User: The target is a phage tail assembly protein from unclassified Opitutaceae.

Target sequence: MTTIKLKHPFKKADGTECSEVTIRRPLVRDLRIMHNSGGTDFDKEARLAGNLAELSPEDIDRMDGADFLEVSKAAAGFISPRATT

Starting nanobody, numbered sequentially: QVQLVESGGGLVQAGGSLRLSCAASGNIGLILDAGWYRQTPGSQRELVATINQVFRYIAGNTNYVDSVKGRFTISGDNAKNTVYLQMSSLKPEDTAVYYCNLVVLNLDTDEVYDYWGQGTQVTVSS

Here is the predicted structure of the unmutated complex.
Amino acid sequence: MTTIKLKHPFKKADGTECSEVTIRRPLVRDLRIMHNSGGTDFDKEARLAGNLAELSPEDIDRMDGADFLEVSKAAAGFISPRATT
Amino acid sequence: QVQLVESGGGLVQAGGSLRLSCAASGNIGLILDAGWYRQTPGSQRELVATINQVFRYIAGNTNYVDSVKGRFTISGDNAKNTVYLQMSSLKPEDTAVYYCNLVVLNLDTDEVYDYWGQGTQVTVSS
Repeated sequence: MTTIKLKHPFKKADGTECSEVTIRRPLVRDLRIMHNSGGTDFDKEARLAGNLAELSPEDIDRMDGADFLEVSKAAAGFISPRATT
Repeated sequence: QVQLVESGGGLVQAGGSLRLSCAASGNIGLILDAGWYRQTPGSQRELVATINQVFRYIAGNTNYVDSVKGRFTISGDNAKNTVYLQMSSLKPEDTAVYYCNLVVLNLDTDEVYDYWGQGTQVTVSS
């Protein structure tokens, strides 16, 4: 797991303040959900990052863009299937 | 069964451009990463470029070997299961057999597989 302290805390859809996000490693189920979801490539990417961070689509829409990109970068760091020999 | 079909290679003069394509046939599942490699006789296969196919909108989703930075661009089209390498400002030292590689999560078996193309020759004359 990786915890990201947000530079711009925000109010989640449920009314609670969010100042940090904890991101778990993806399971195959998370990748399958992203793959089967509709929308653009961005929508699919955001859904995956949100599922790993336990943020709803509405929560993500309320985040500072730079904070969301940091969350997405952390999530991408868990997805590195390439072996260098 | 998945097959990768590479195309776009050939003979080109120095300073020219080529666009390599790598298309996957069949139902391949979820592409996690894609890459292009190249090899000359007597050398090991060298990584040229990679692209993360899961997180496509973040900075740093692509990587390039230093010798091609600014000249080559890797891209992907998930709708077509195709990965491209746009090669510009080609030099004689870019002459090699180019191979595409896809790293795929098979959604039926939940296993990750590496798929390789057969290779396409790129020859850059001086």

Model: All structures and outcomes here come from computational prediction, so real binding may differ.

User: Would Phe55Val/Arg56Thr change how the nanobody binds?

Model: Yes, it is predicted to bind more weakly. In the parent sequence, CDR2's Phe55 rests against target helices around Leu48, Ala76 and Ile79, while Arg56 forms a salt bridge with target Asp41. With both shortened, the binder cannot be placed reliably, and the mutations' effects are inseparable.

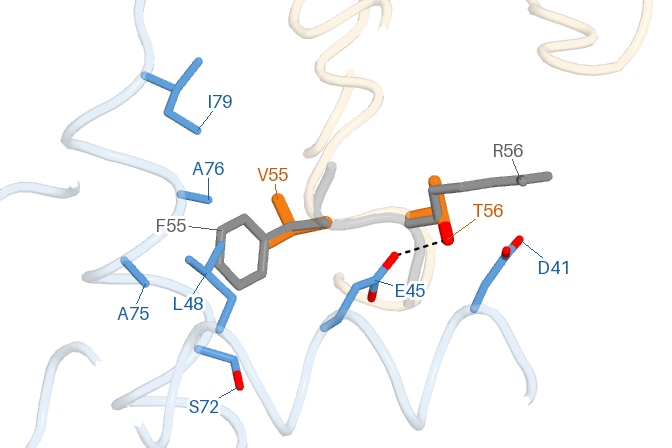
Phe55Val/Arg56Thr near target Asp41, Leu48 and Ile79, with old side chains gray, new ones orange and target residues blue. In every panel, a dashed line is a polar contact in that particular model; the text goes by what most predictions agree on, which may be fewer bonds.

User: Is binding diminished in the Gln53Ile/Leu107Val design?

Model: Yes, predicted binding is diminished, and the pose is again uncertain. Gln53 has no steady target contact, but CDR3's Leu107 lies against target Arg32 and His35, its backbone hydrogen-bonding to Arg32. Valine may be too short there, though either mutation could be responsible.

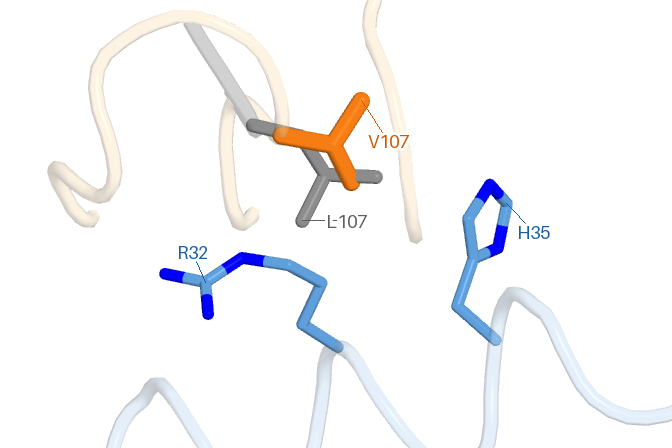
Leu107Val with target Arg32 and His35.

User: Will the target be held less tightly after Gln53Met/Tyr57Ile?

Model: No, more tightly, as modelled. Met53 makes no lasting contact, and Ile57 keeps tyrosine's contacts with target Asp41, Phe42 and Glu45. Nearby, binder Asn52 gains a hydrogen bond to target Ala76's backbone, Phe55 reaches target Ala49, and Ile58 meets target Phe42, suggesting a better-seated CDR2. This becomes the parent sequence.

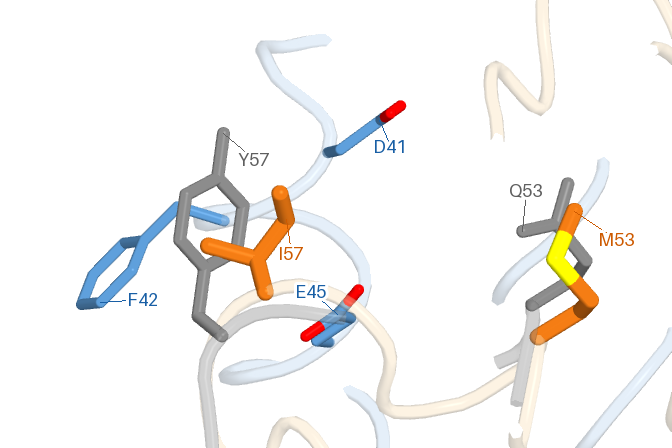
Gln53Met/Tyr57Ile with target Asp41, Phe42 and Glu45.

User: Is binding impaired by Val103Arg?

Model: Not at all; it is predicted to improve. In CDR3, valine's packing against target Pro81 gives way to arginine's hydrogen bond with the backbone of target Ile79. That bond apparently outweighs the nearby positive charge of target Arg82 and binder Leu32's lost contact with Ile79. Arg103 is carried forward.

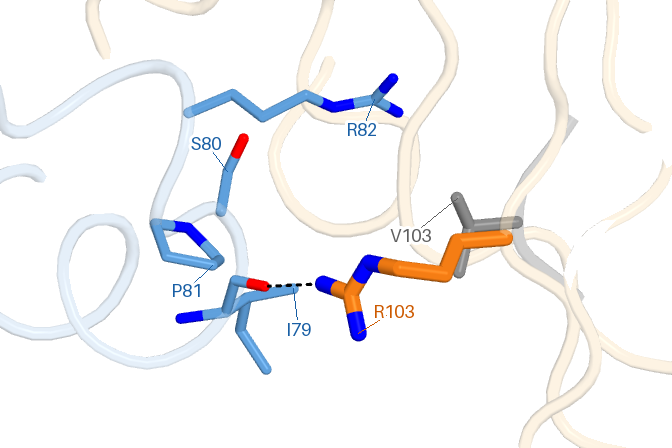
Val103Arg with target Ile79, Pro81 and Arg82.

User: What is the expected effect of Phe55Tyr?

Model: It is expected to diminish binding. Tyrosine keeps the ring's contacts, touches target Glu45 and hydrogen-bonds to target Ala49's backbone. Those gains don't explain the decline; perhaps a hydroxyl is costly to bury in this largely nonpolar patch.

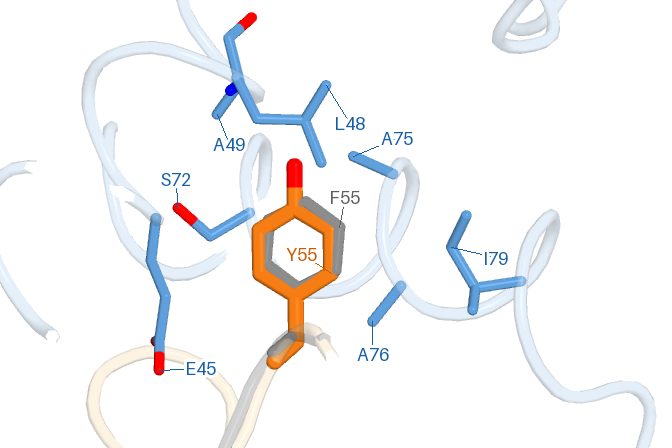
Phe55Tyr with target Glu45, Leu48, Ala49 and Ile79.

User: Would Phe55Met/Asp110Val disrupt binding?

Model: Yes, severely, according to the prediction. Methionine touches target Glu45, Ser72 and Ala76 but loses Leu48, Ala49, Ala75 and Ile79. In CDR3, Val110 still meets target Val28 but cannot replace aspartate's salt bridge to target Arg32. Both losses could matter.

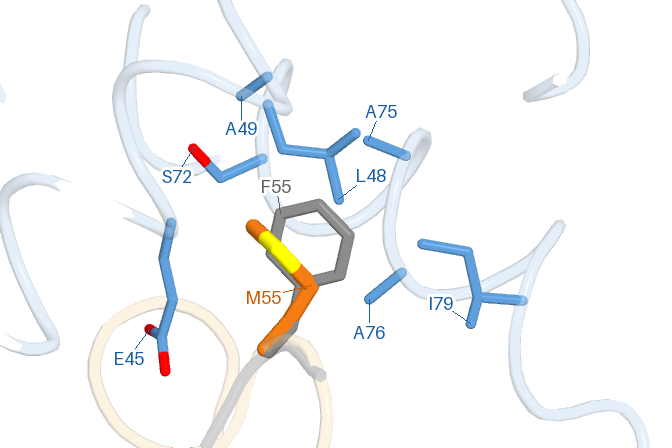
Phe55Met with target Leu48, Ser72, Ala76 and Ile79.

User: Would Phe55His bind any differently from the parent sequence?

Model: Yes, more weakly, as modelled. Histidine hydrogen-bonds to target Glu45 and touches Lys73, but leaves Leu48, Ala49, Ala75 and Ile79. Binder Ile58 also loses target Phe42 and Glu45. A smaller, polar ring seems a poor match for this hydrophobic surface.

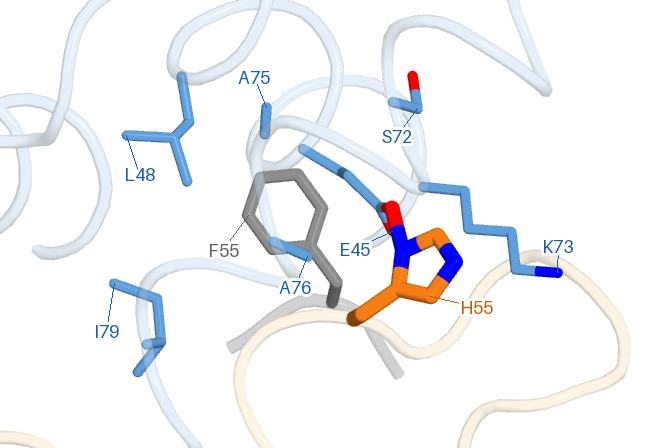
Phe55His with target Glu45, Leu48, Lys73 and Ile79.

User: Does Arg56Glu diminish binding?

Model: Yes, predicted binding falls. The backbone hydrogen bond to target Glu45 survives, but the salt bridge with target Asp41 becomes a meeting of negative charges, which probably repel.

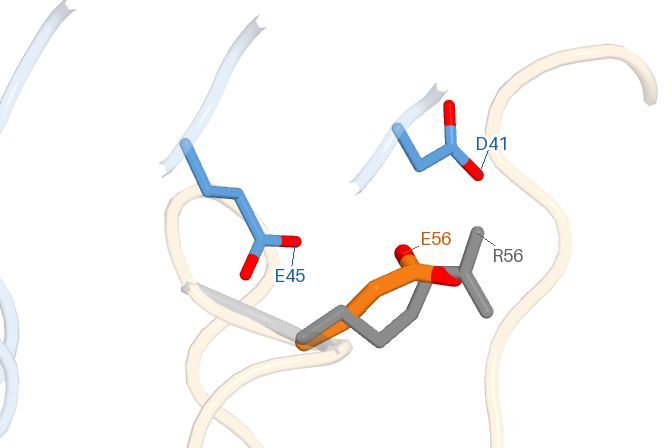
Arg56Glu with target Asp41 and Glu45.

User: Will the target be bound less tightly after Ala34Trp/Arg56Tyr?

Model: Yes, much less tightly in the model. Tyr56 hydrogen-bonds to target Asp41 but lacks arginine's complementary charge. CDR1's Trp34, like alanine, only grazes target Arg82, so its bulk adds no evident grip. Either mutation could contribute.

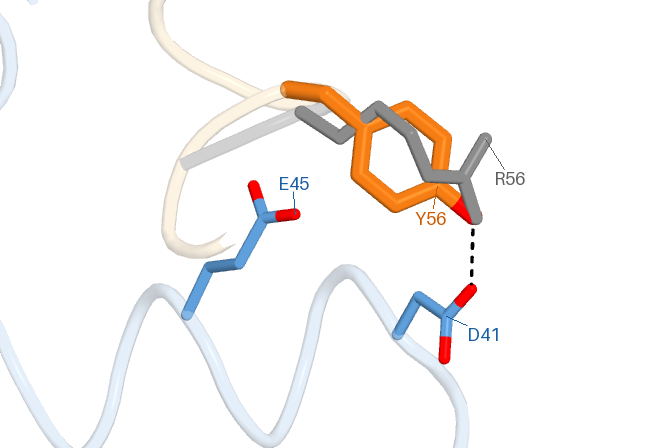
Arg56Tyr with target Asp41 and Glu45.

User: Is binding impaired by Asp33Lys/Ile58Arg?

Model: Yes, it is predicted to be greatly impaired, with no dependable pose. In the parent sequence, Asp33 hydrogen-bonds to target Ser80 and pairs with Arg82, while Ile58 nestles against target Phe42, Ala46 and Phe68. Lysine could repel Arg82, and arginine would bring charge into a hydrophobic site.

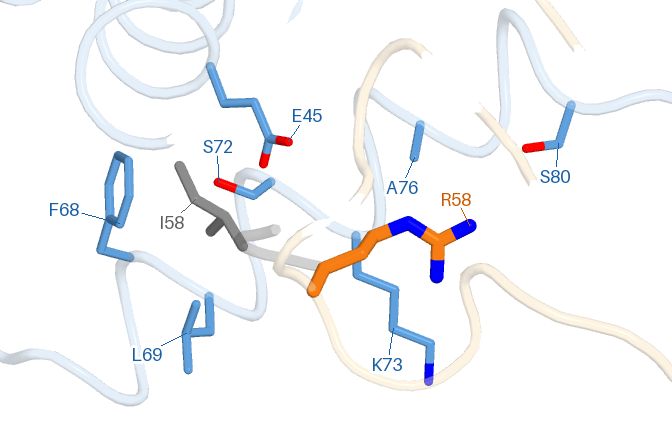
Ile58Arg with target Glu45, Phe68, Leu69 and Ser72.

User: What effect is expected from Ala34Ser/Gly35Ser?

Model: Binding is expected to be greatly enhanced. Both original CDR1 residues merely brush target Arg82. Ser35 now hydrogen-bonds to it, while Ser34 has no steady contact. Binder Thr50 and Asn61 gain packing against target Ala83 and Ala76, respectively, and Ala59 gains a backbone hydrogen bond to target Glu45. Ser35 is the plausible driver, though it is not tested alone. Both serines join the parent sequence.

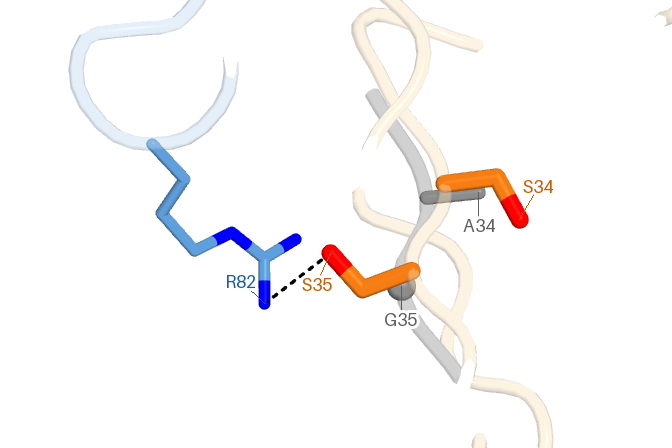
Ala34Ser/Gly35Ser with target Arg82.

User: Would Leu30Met/Ser35Asp disrupt binding?

Model: Yes, the model predicts major disruption. CDR1's Met30 keeps leucine's contact with target Met34 and adds Leu31. Asp35 forms a salt bridge with target Arg82, but binder Asp33 and Tyr37 lose their bonds to that arginine. The new charge may upset an existing network, although Met30 could share responsibility.

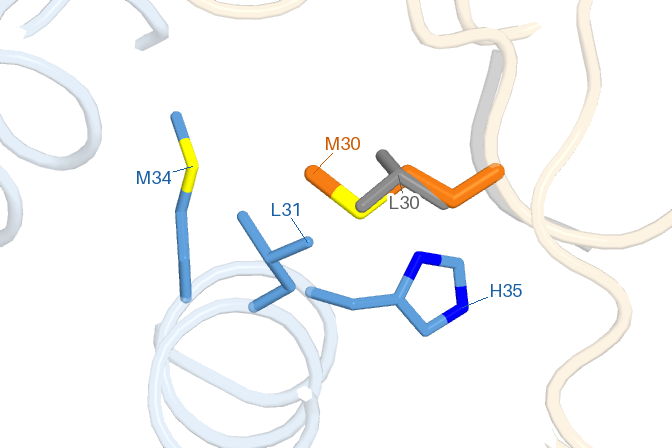
Leu30Met with target Leu31, Met34 and His35.

User: Would Ile57Pro/Ala59Gly alter binding?

Model: Yes, predicted binding is far weaker. Proline touches target Glu45 but loses Asp41 and Phe42 and, lacking an amide hydrogen, cannot donate a backbone hydrogen bond. Gly59 loses alanine's backbone bond to Glu45 and its packing against target Ser72, barely reaching Lys73. Together they probably distort CDR2.

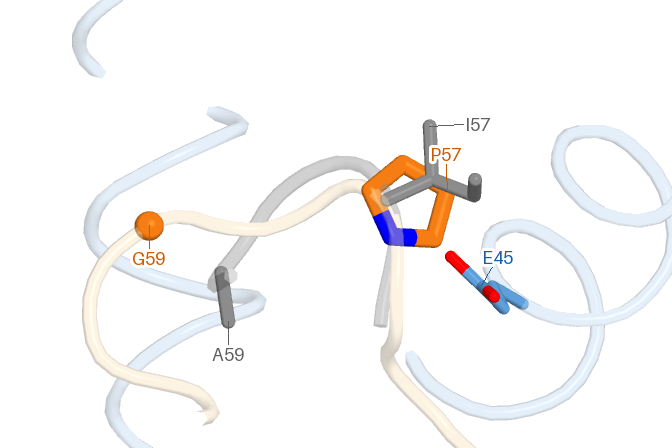
Ile57Pro/Ala59Gly near target Glu45, with the old binder superimposed on the new pose.

User: Is binding diminished in the Ile58Leu/Asp110Asn design?

Model: Yes, sharply, in the prediction. Leu58 keeps most of isoleucine's contacts but loses target Leu69, and neighbouring binder Ala59 lets go of target Glu45 and Ser72. Asn110 reduces the salt bridge with target Arg32 to a hydrogen bond. Both shape and charge may matter, even in such conservative mutations.

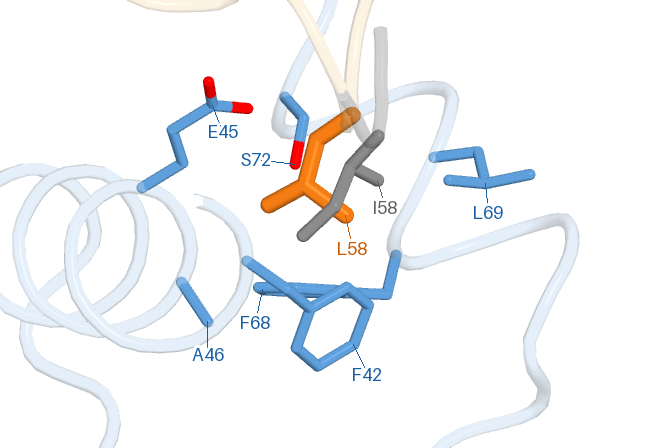
Ile58Leu with target Phe42, Glu45, Phe68 and Leu69.

User: Will the target be held less tightly after Arg56Tyr/Arg103Met?

Model: Yes, far less tightly, as computed. Tyr56 again replaces the salt bridge to target Asp41 with a hydrogen bond. Met103 rests on target Pro81 without arginine's bond to the Ile79 backbone, and binder Asp33 loses target Ser80. Nonpolar contact and a neutral hydrogen bond seem inadequate replacements for these arginines.

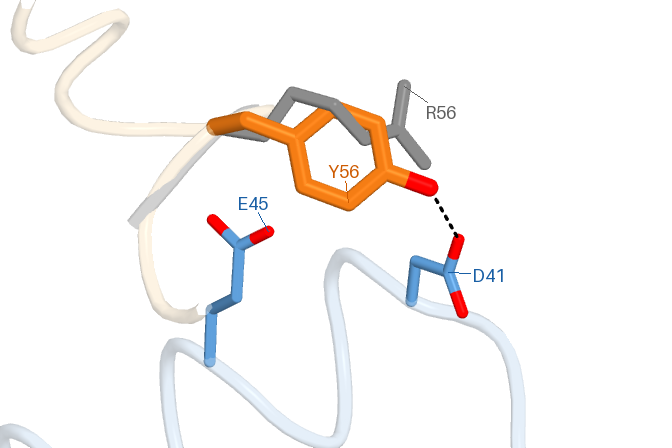
Arg56Tyr with target Asp41 and Glu45.

User: Is binding impaired by Ile57Tyr/Arg103Val?

Model: Yes, these reversions are predicted to impair it greatly. Tyr57 makes the same contacts as isoleucine, but Val103 loses the bond to target Ile79 and only skims Arg82. Binder Asp33 loses target Ser80, and Ser35 its bond to Arg82. Arg103 may therefore support CDR1's contacts, though its role is not isolated here.

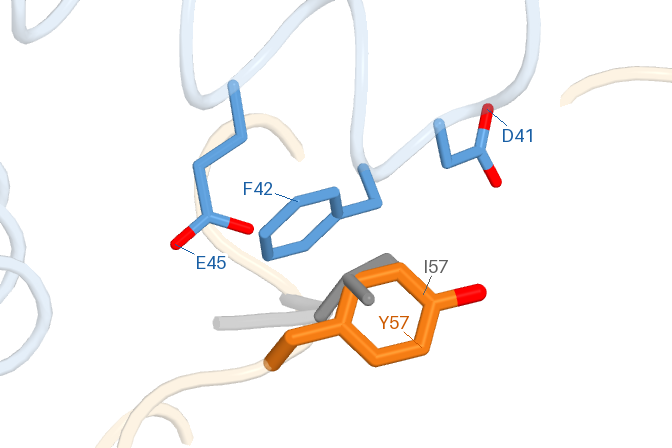
Ile57Tyr with target Asp41, Phe42 and Glu45.

User: Which design is best overall?

Model: The one carrying Ala34Ser/Gly35Ser/Gln53Met/Tyr57Ile/Val103Arg, which has a confidently modelled interface and is predicted to bind far better than the starting nanobody.

Its sequence is: QVQLVESGGGLVQAGGSLRLSCAASGNIGLILDSSWYRQTPGSQRELVATINMVFRIIAGNTNYVDSVKGRFTISGDNAKNTVYLQMSSLKPEDTAVYYCNLRVLNLDTDEVYDYWGQGTQVTVSS

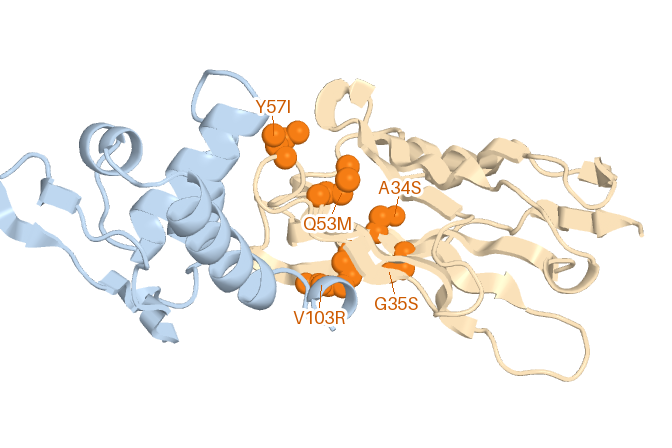
The final complex, with the target pale blue, the binder pale orange and side chains that differ from the start as orange spheres.

User: What does this target want from a binder?

Model: The predictions favor a hydrophobic CDR2 against the target's helices: Phe55 on the Leu48–Ile79 patch, Ile58 against Phe42, Phe68 and Leu69, and backbone hydrogen bonds from binder positions 56 through 59 to target Glu45. Opposite charges flank this core, with binder Arg56 facing target Asp41 and binder Asp110 facing target Arg32, beside which binder Leu107 packs on target His35.

Around target Arg82, they favor a polar network of binder Asp33, Ser35, Tyr37 and Asn101, with Arg103 reaching the target's Ile79 backbone.

They disfavor more polar rings at binder position 55, acid at 56 and a nonpolar side chain at 103. On the less certain evidence of paired mutations, they also disfavor smaller side chains at 55, changing Ile58, removing the charge at 33, 56 or 110, adding acid at 35, and proline or glycine at 57 and 59. A new hydrogen bond or salt bridge does not by itself ensure better predicted binding.